# Side-chain replacements in a nanobody designed against a DUF7878 protein

The target was a DUF7878 domain-containing protein from Robertmurraya.

Target sequence: MNPLRLEFKLHKYISVDRKLIKQRNGKLLVDIQGDFEMYIHNKCFFKEPSLALLELGVALTKWDRVRDFTYYTIEHDEREGPLLTFNNKGEKGWRLFSIWQLFESEDSLSIEMITTEVESFLQDLDEELVNTYGFNIEGFLNRKIGFFGI

Starting nanobody, numbered sequentially along the chain: QVQLQESGGGLVQAGGSLRLSCTASGRNFNRYNMGWFRQAPGKEREFVATVTARTGATDYADSVKGRFTISRDNAKNTVYLQMNSLKPEDTAVYYCAASPLSDMRDLSNIDYWGQGTQVTVSS

In silico complex, binder last:
Amino acid sequence: MNPLRLEFKLHKYISVDRKLIKQRNGKLLVDIQGDFEMYIHNKCFFKEPSLALLELGVALTKWDRVRDFTYYTIEHDEREGPLLTFNNKGEKGWRLFSIWQLFESEDSLSIEMITTEVESFLQDLDEELVNTYGFNIEGFLNRKIGFFGI
Amino acid sequence: QVQLQESGGGLVQAGGSLRLSCTASGRNFNRYNMGWFRQAPGKEREFVATVTARTGATDYADSVKGRFTISRDNAKNTVYLQMNSLKPEDTAVYYCAASPLSDMRDLSNIDYWGQGTQVTVSS
């Protein structure tokens, strides 16, 4: 059983400018918000009712799954530290950290546990983005300079 | 996007048992935590039980703990509430609920509700 669980809910009731959506505009990184919760062994590690979920999804998509992951949100002062890290501690396993954490995590997670849950989260987020806004993360990142659909 | 349909309500004698079912239509049932709530006449809707999507962890209101059992069958997109040792105080409309967030005690987290099924426990 994977001890790591990522849960989220897009704020569908928040209006997002349709022109920005069509453009795949970078402002969407801030504008697309939702609830985010992280659990380790069924204990809430951190919980944020208004997180930039597209920004987080982009960061996780760009992570190579090998080196440390560190996420700073554009919405918060980086000098306070990272919002989320996955740190490789070698044979001890991986440690999670957040400046908003509710407790200290153990160095006990495998990369397989983390990547399995991250991929599940990204798959679910893609589906919700498509259903809500008409694009997935890859489509956002690989936006082609379209000739605007003439 | 998700529709929930309850069944299995009815009239039962105190001390008896009843099993409620809730079938979800729509995709990605495995992403939703599922729960049961109930509402007696003139009272607020109250939490009864939940089962999480990923771990199958359960949580129960104190008033039903030990008597009610929630379970889920992901292959059938169905959640169940087995109600044993029923009391007249259990009389209510029972609602199925779904949320992508596991804290279902917070009603604001609930995305989808069923239409409800009546459970009546006679003395």

All structures and effects on binding are a prediction model's estimates, presumably sensible but not measured.

Trial 1. Asn33His+Gly56Asp changed binder CDR1, where Asn33 grazed target strand residue Glu7, and CDR2, where Gly56 had no steady contact. The variant outperformed the starting design in silico, and both replacements were kept. His33 hydrogen-bonded to Glu7, while Asp56 made no lasting contact. Binder Leu101 gained packing against target Glu37, and binder Arg54 lost its packing against target Arg5. The longer histidine probably reached the carboxylate more easily, although the replacements were not separated.

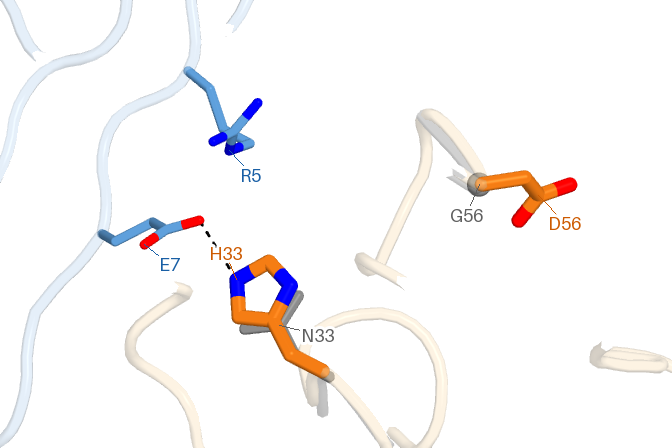
Asn33His+Gly56Asp with target Arg5 and Glu7, showing old side chains in gray, new ones in orange and target residues in blue. Only one of the repeated predictions is pictured each time, with dashes for its possible hydrogen bonds; the description keeps to bonds found in a majority of the models.

Trial 2. Arg27Gln+Arg54Tyr replaced arginines facing helical residues of the target. Arg27 (CDR1) had formed a salt bridge with Glu127, and Arg54 (CDR2) had paired with Glu117 and Asp124 and hydrogen-bonded to Ser120. Predicted binding was weaker than for the best design so far. Gln27 hydrogen-bonded to target Asn131 and Tyr54 packed against target Arg5, while binder Arg31 lost its packing on target Glu128. The neutral contacts apparently could not make up for charge pairing with this acidic surface.

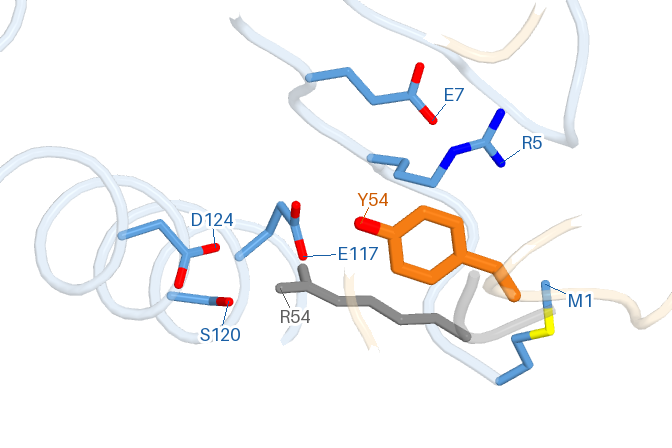
Arg54Tyr with target Met1, Arg5, Glu7, Glu117, Ser120 and Asp124.

Trial 3. Arg27Asn+Arg54Gly exchanged the same salt-bridging arginines for smaller residues. The variant underperformed in silico by a wide margin. Asn27 only brushed target Glu127, and Gly54 held no steady contact. Losing reach as well as charge may explain the larger drop.

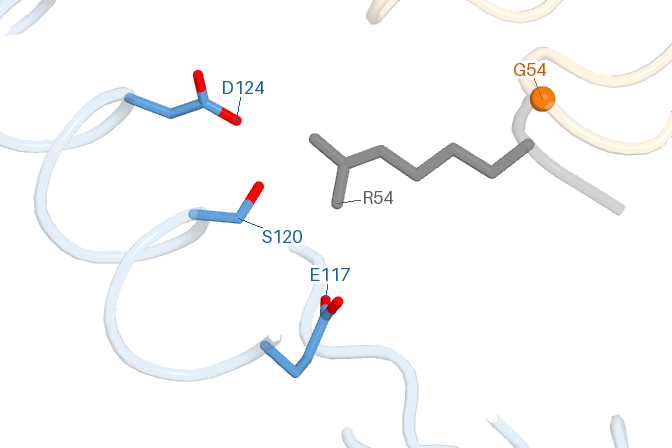
Arg54Gly with target Glu117, Ser120 and Asp124.

Trial 4. In Arg31Tyr+Asn109Asp, the CDR1 arginine had hydrogen-bonded to the backbone of target Phe8, packed against Phe8, Asp124 and Glu128, and formed a salt bridge with Glu128. Asn109 (CDR3) had skimmed target Lys9. Predicted binding was much weaker, and the nanobody could not be placed reliably. Loss of the arginine linking the target's strand and helix was the likelier cause.

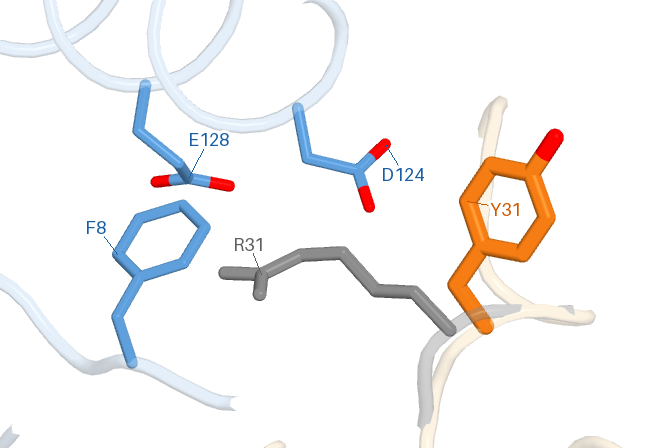
Arg31Tyr laid onto the earlier design's pose, with target Phe8, Asp124 and Glu128.

Trial 5. Asp103Tyr+Asp111Glu altered CDR3, where Asp103 lay lightly against target Tyr39 and Asp111 packed and formed a salt bridge with target Lys9. This pair strongly underperformed in silico. No dependable pose emerged to show whether the added bulk at 103 or the longer acid at 111 was responsible.

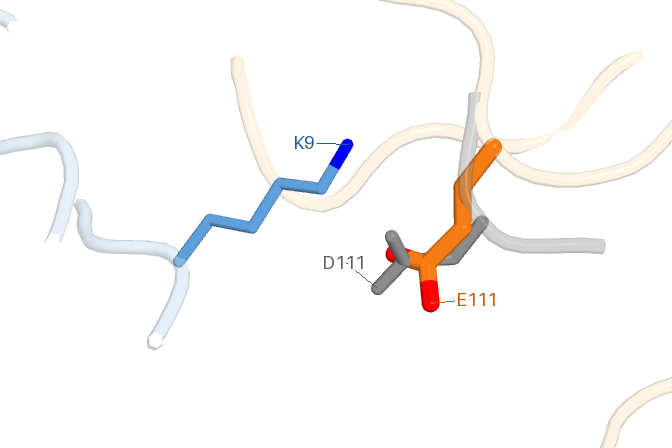
Asp111Glu with target Lys9.

Trial 6. Arg54His+Ile110Glu replaced the arginine contacting target Glu117, Ser120 and Asp124, and a CDR3 isoleucine at the edge of target Lys9. Predicted binding fell sharply, and the binding position became uncertain. Histidine, shorter and mostly neutral, was probably a poor partner for the acids, although Glu110 could also have disturbed its loop.

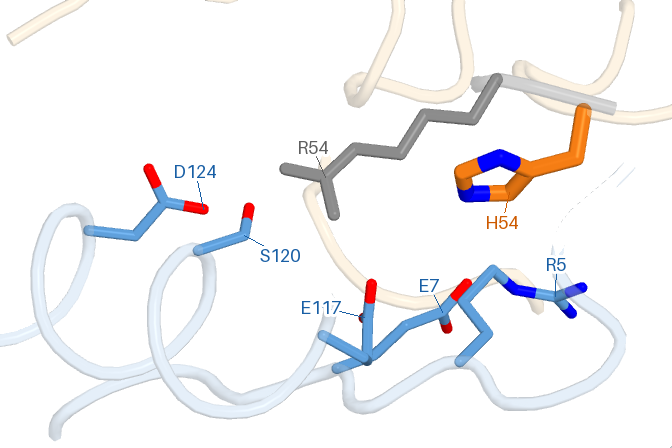
Arg54His with target Arg5, Glu7, Glu117, Ser120 and Asp124.

Trial 7. Tyr32Met+Ser102Asp changed a CDR1 tyrosine in marginal contact with target Glu128 and a CDR3 serine hydrogen-bonded to target Glu7 and Tyr39, with a backbone bond to Glu7 as well. The result was far weaker predicted binding and no trustworthy pose. Aspartate would put negative charge beside Glu7 in place of a hydrogen-bond donor, a plausible but unisolated cause.

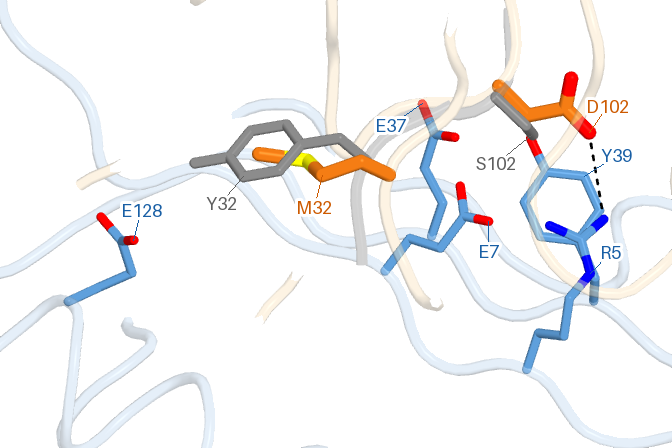
Tyr32Met+Ser102Asp with target Arg5, Glu7, Glu37, Tyr39 and Glu128.

Trial 8. Ala57Trp enlarged a CDR2 residue that had no steady target contact. It outperformed the best design so far in silico and was carried forward. Trp57 packed against target loop residue Asn42, and binder Arg27 gained packing on target Asn131. The large ring probably covered surface that alanine could not reach.

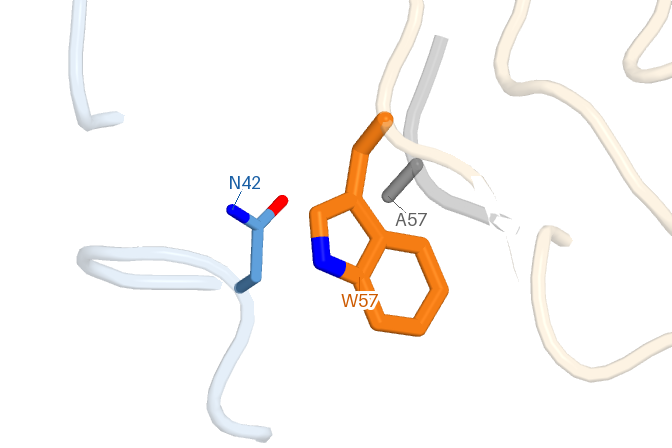
Ala57Trp with target Asn42.

Trial 9. Arg54His+Ser102Val replaced an arginine now paired with target Asp124 and a serine now hydrogen-bonded to target Arg5 and Glu7. Predicted binding was much weaker than for the Trp57 design, and the model found no convincing placement. Valine has no hydroxyl and histidine little charge, so either replacement could have removed a polar anchor.

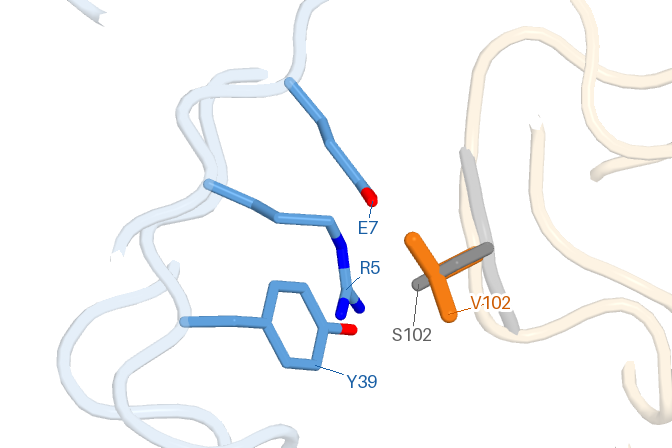
Ser102Val laid onto the earlier design's pose, with target Arg5, Glu7 and Tyr39.

Trial 10. Leu101Phe+Asp111Glu changed the CDR3 leucine nestled among target strand residues Glu7, Phe8, Lys9, Asp35 and Glu37, together with the aspartate paired with Lys9. The variant underperformed heavily in silico and lacked a reliable pose. A rigid phenyl ring may not have fitted the space that leucine filled, though the longer acid could have contributed.

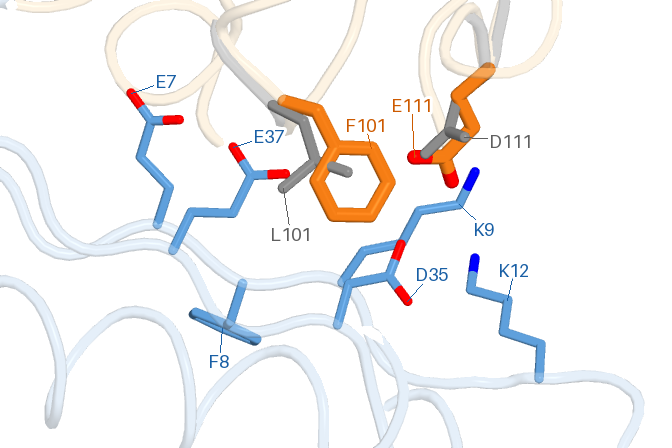
Leu101Phe+Asp111Glu laid onto the earlier design's pose, with target Glu7, Phe8, Lys9, Lys12, Asp35 and Glu37.

Trial 11. Ser102Gln lengthened the side chain that hydrogen-bonded to target Arg5 and Glu7. Predicted binding weakened. Gln102 kept the Arg5 bond and the backbone bond to Glu7 and packed on target Tyr39, but the side-chain bond to Glu7 disappeared. Binder Thr55 and Ser108 gained hydrogen bonds to target Asn42 and Lys9, respectively, while binder Arg27, Arg31 and Arg54 each lost contact with helical target residues. The longer residue may have shifted the nanobody, suggesting that this site suited a small hydroxyl.

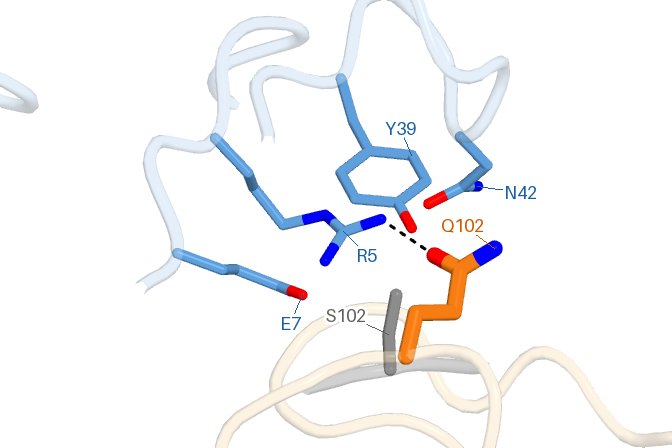
Ser102Gln with target Arg5, Glu7, Tyr39 and Asn42.

Trial 12. His33Gly removed the ring that packed against and hydrogen-bonded to target Glu7. In silico, it underperformed the best design so far. Gly33 made no steady contact, and although binder Ser102 now packed on target Tyr39 and binder Asp103 paired with target Lys47, these gains did not compensate. This supported a contribution from histidine in trial 1.

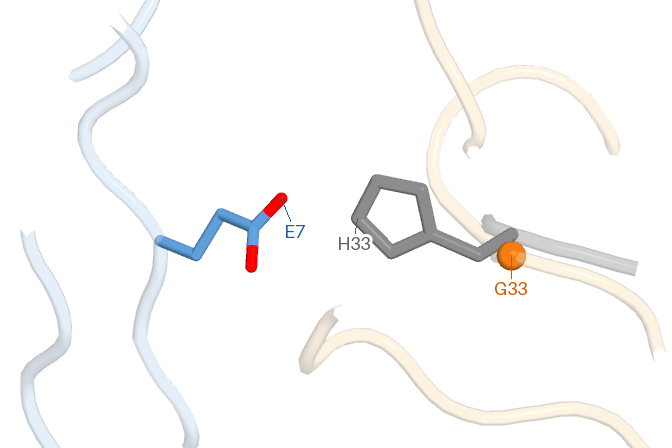
His33Gly with target Glu7.

Trial 13. Asp111Glu, on its own, extended the acid paired with target Lys9. Predicted binding was weaker. Glu111 still packed on Lys9, but its salt bridge moved to target Lys12 and it approached the like-charged target Glu128. The extra methylene seemed to overshoot, despite new hydrogen bonds from binder Ser102 to target Tyr39 and binder Ser108 to Lys9. The drop was smaller than in trial 10, implicating Leu101Phe there.

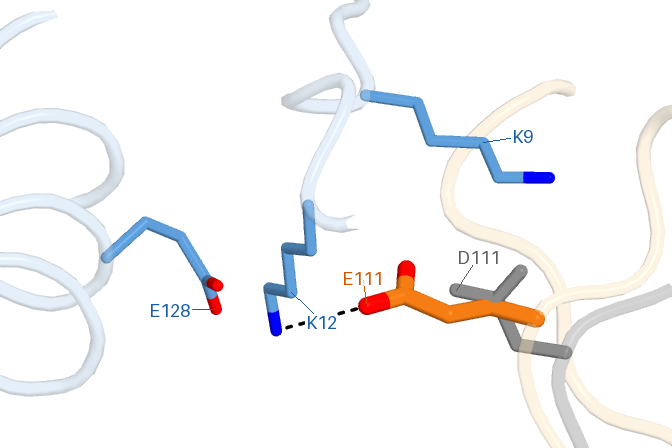
Asp111Glu with target Lys9, Lys12 and Glu128.

Trial 14. Arg31Met+Asp111Asn neutralized the arginine held against target Phe8, Asp124 and Glu128 and the aspartate paired with target Lys9. The variant underperformed severely in silico, with no well-defined pose. Both side chains kept roughly their shape, which pointed to lost charge and hydrogen bonding, at either or both positions, as the cause.

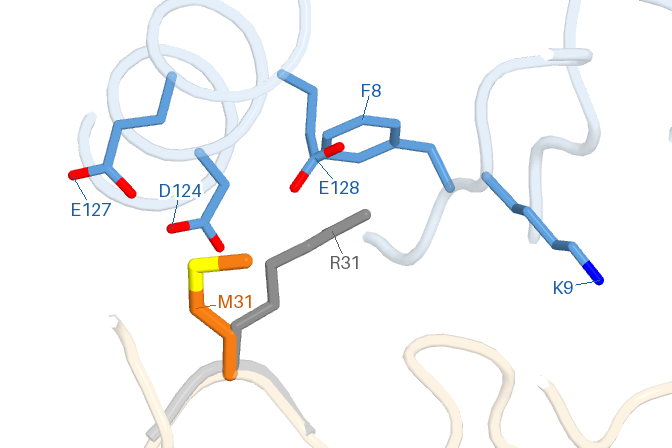
Arg31Met laid onto the earlier design's pose, with target Phe8, Lys9, Asp124, Glu127 and Glu128.

Trial 15. Arg31Lys+Ser108Asn put a different positive residue at the site contacting target Phe8, Asp124 and Glu128, and replaced a CDR3 serine that grazed target Lys9. Predicted binding was far weaker. Lys31 formed salt bridges with target Asp124 and Glu127 but lost Phe8 and Glu128, while Asn108 made a backbone hydrogen bond to Lys9. Binder Arg54 switched from target Asp124 to Glu117, and binder Asp103 came close to the like-charged target Glu37. Positive charge at 31 appeared insufficient.

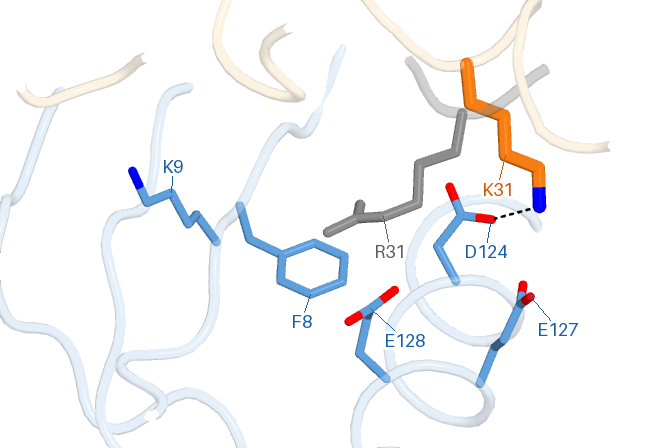
Arg31Lys with target Phe8, Lys9, Asp124, Glu127 and Glu128.

Trial 16. Arg31Lys+Ser108Thr combined the same replacement of the Phe8-binding arginine with threonine at the serine beside target Lys9. It underperformed markedly in silico. Thr108 made only glancing contact with Lys9, and Lys31 again paired with target Asp124 and Glu127, leaving suspicion on the shared lysine.

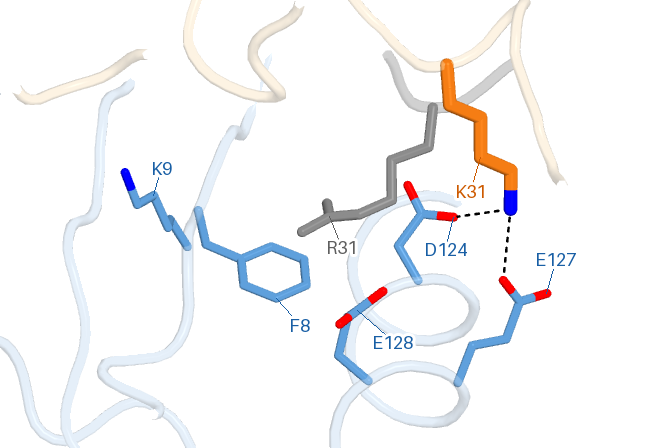
Arg31Lys with target Phe8, Lys9, Asp124, Glu127 and Glu128.

Trial 17. Arg31Lys alone replaced the arginine spanning target Phe8, Asp124 and Glu128. Much weaker predicted binding followed, so lysine was enough to account for the preceding losses. It again paired with target Asp124 and Glu127, while binder Arg54 lost its salt bridge to Asp124 and binder Asp103 neared target Glu37. Arginine's flat guanidinium group probably allowed simultaneous packing, charge pairing and hydrogen bonding to the Phe8 backbone, which lysine, tyrosine and methionine could not reproduce.

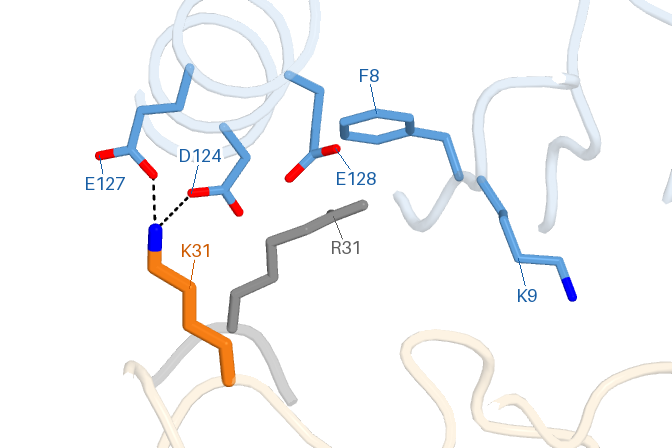
Arg31Lys with target Phe8, Lys9, Asp124, Glu127 and Glu128.

Trial 18. Thr55Val+Trp57Tyr changed CDR2, where Thr55 brushed target Met1, Asn2 and Arg5, and Trp57 packed on target Asn42. Predicted binding was stronger than for the best design so far, and both replacements were kept. Val55 had no steady contact, and Tyr57 retained the Asn42 packing. Binder Arg54 gave up its salt bridge to target Asp124 and hydrogen-bonded to the backbone of target Asn2 and Leu4, despite lying near the positive target Arg5. These backbone bonds may explain the gain, which could not be assigned to either replacement.

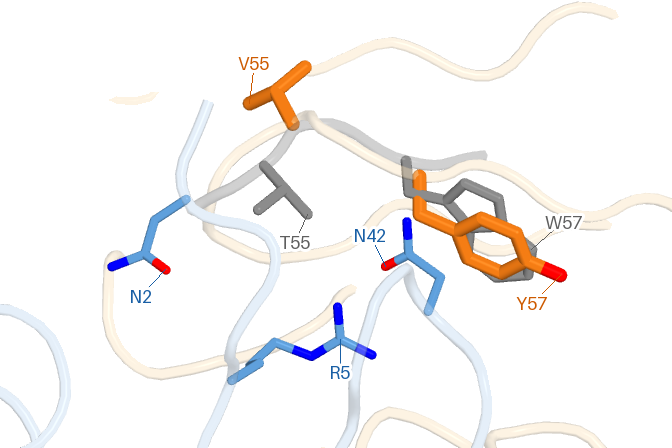
Thr55Val+Trp57Tyr with target Asn2, Arg5 and Asn42.

The best design overall came from trial 18 and differed from the start by Asn33His+Thr55Val+Gly56Asp+Ala57Tyr. It outperformed the start in silico by a large margin, with a confidently modelled interface.

Final sequence: QVQLQESGGGLVQAGGSLRLSCTASGRNFNRYHMGWFRQAPGKEREFVATVTARVDYTDYADSVKGRFTISRDNAKNTVYLQMNSLKPEDTAVYYCAASPLSDMRDLSNIDYWGQGTQVTVSS

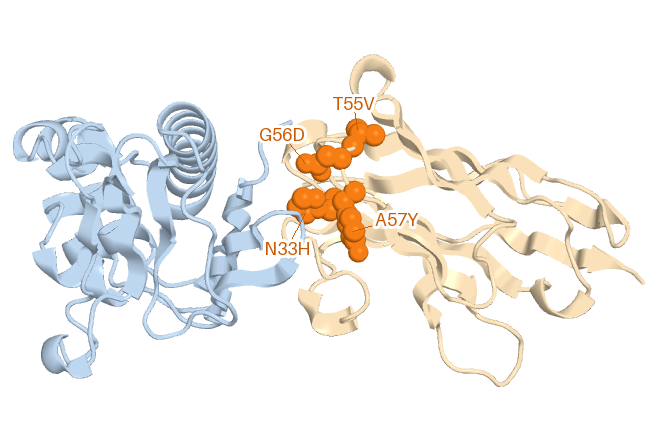
The final complex, with the target in pale blue, the binder in pale orange and side chains that differ from the start as orange spheres.

Against this target, the predictions favored arginines facing the acidic helical surface. The clearest case was binder Arg31, which linked target Phe8 to Asp124 and Glu128. Binder Arg27 and Arg54, finally paired with target Glu128 and Glu117, also appeared useful, though neither was replaced alone. Along the target's strands, the predictions favored binder His33 and the small Ser102 as hydrogen-bond partners for Glu7, Leu101 for packing, and the short Asp111 for Lys9. An aromatic ring at binder position 57 suited target Asn42. They disfavored lysine at 31, glycine at 33 and longer side chains at 102 or 111. Less certainly, because these came only in pairs, they disfavored neutralizing the arginines, placing an acid at 102 or enlarging Leu101.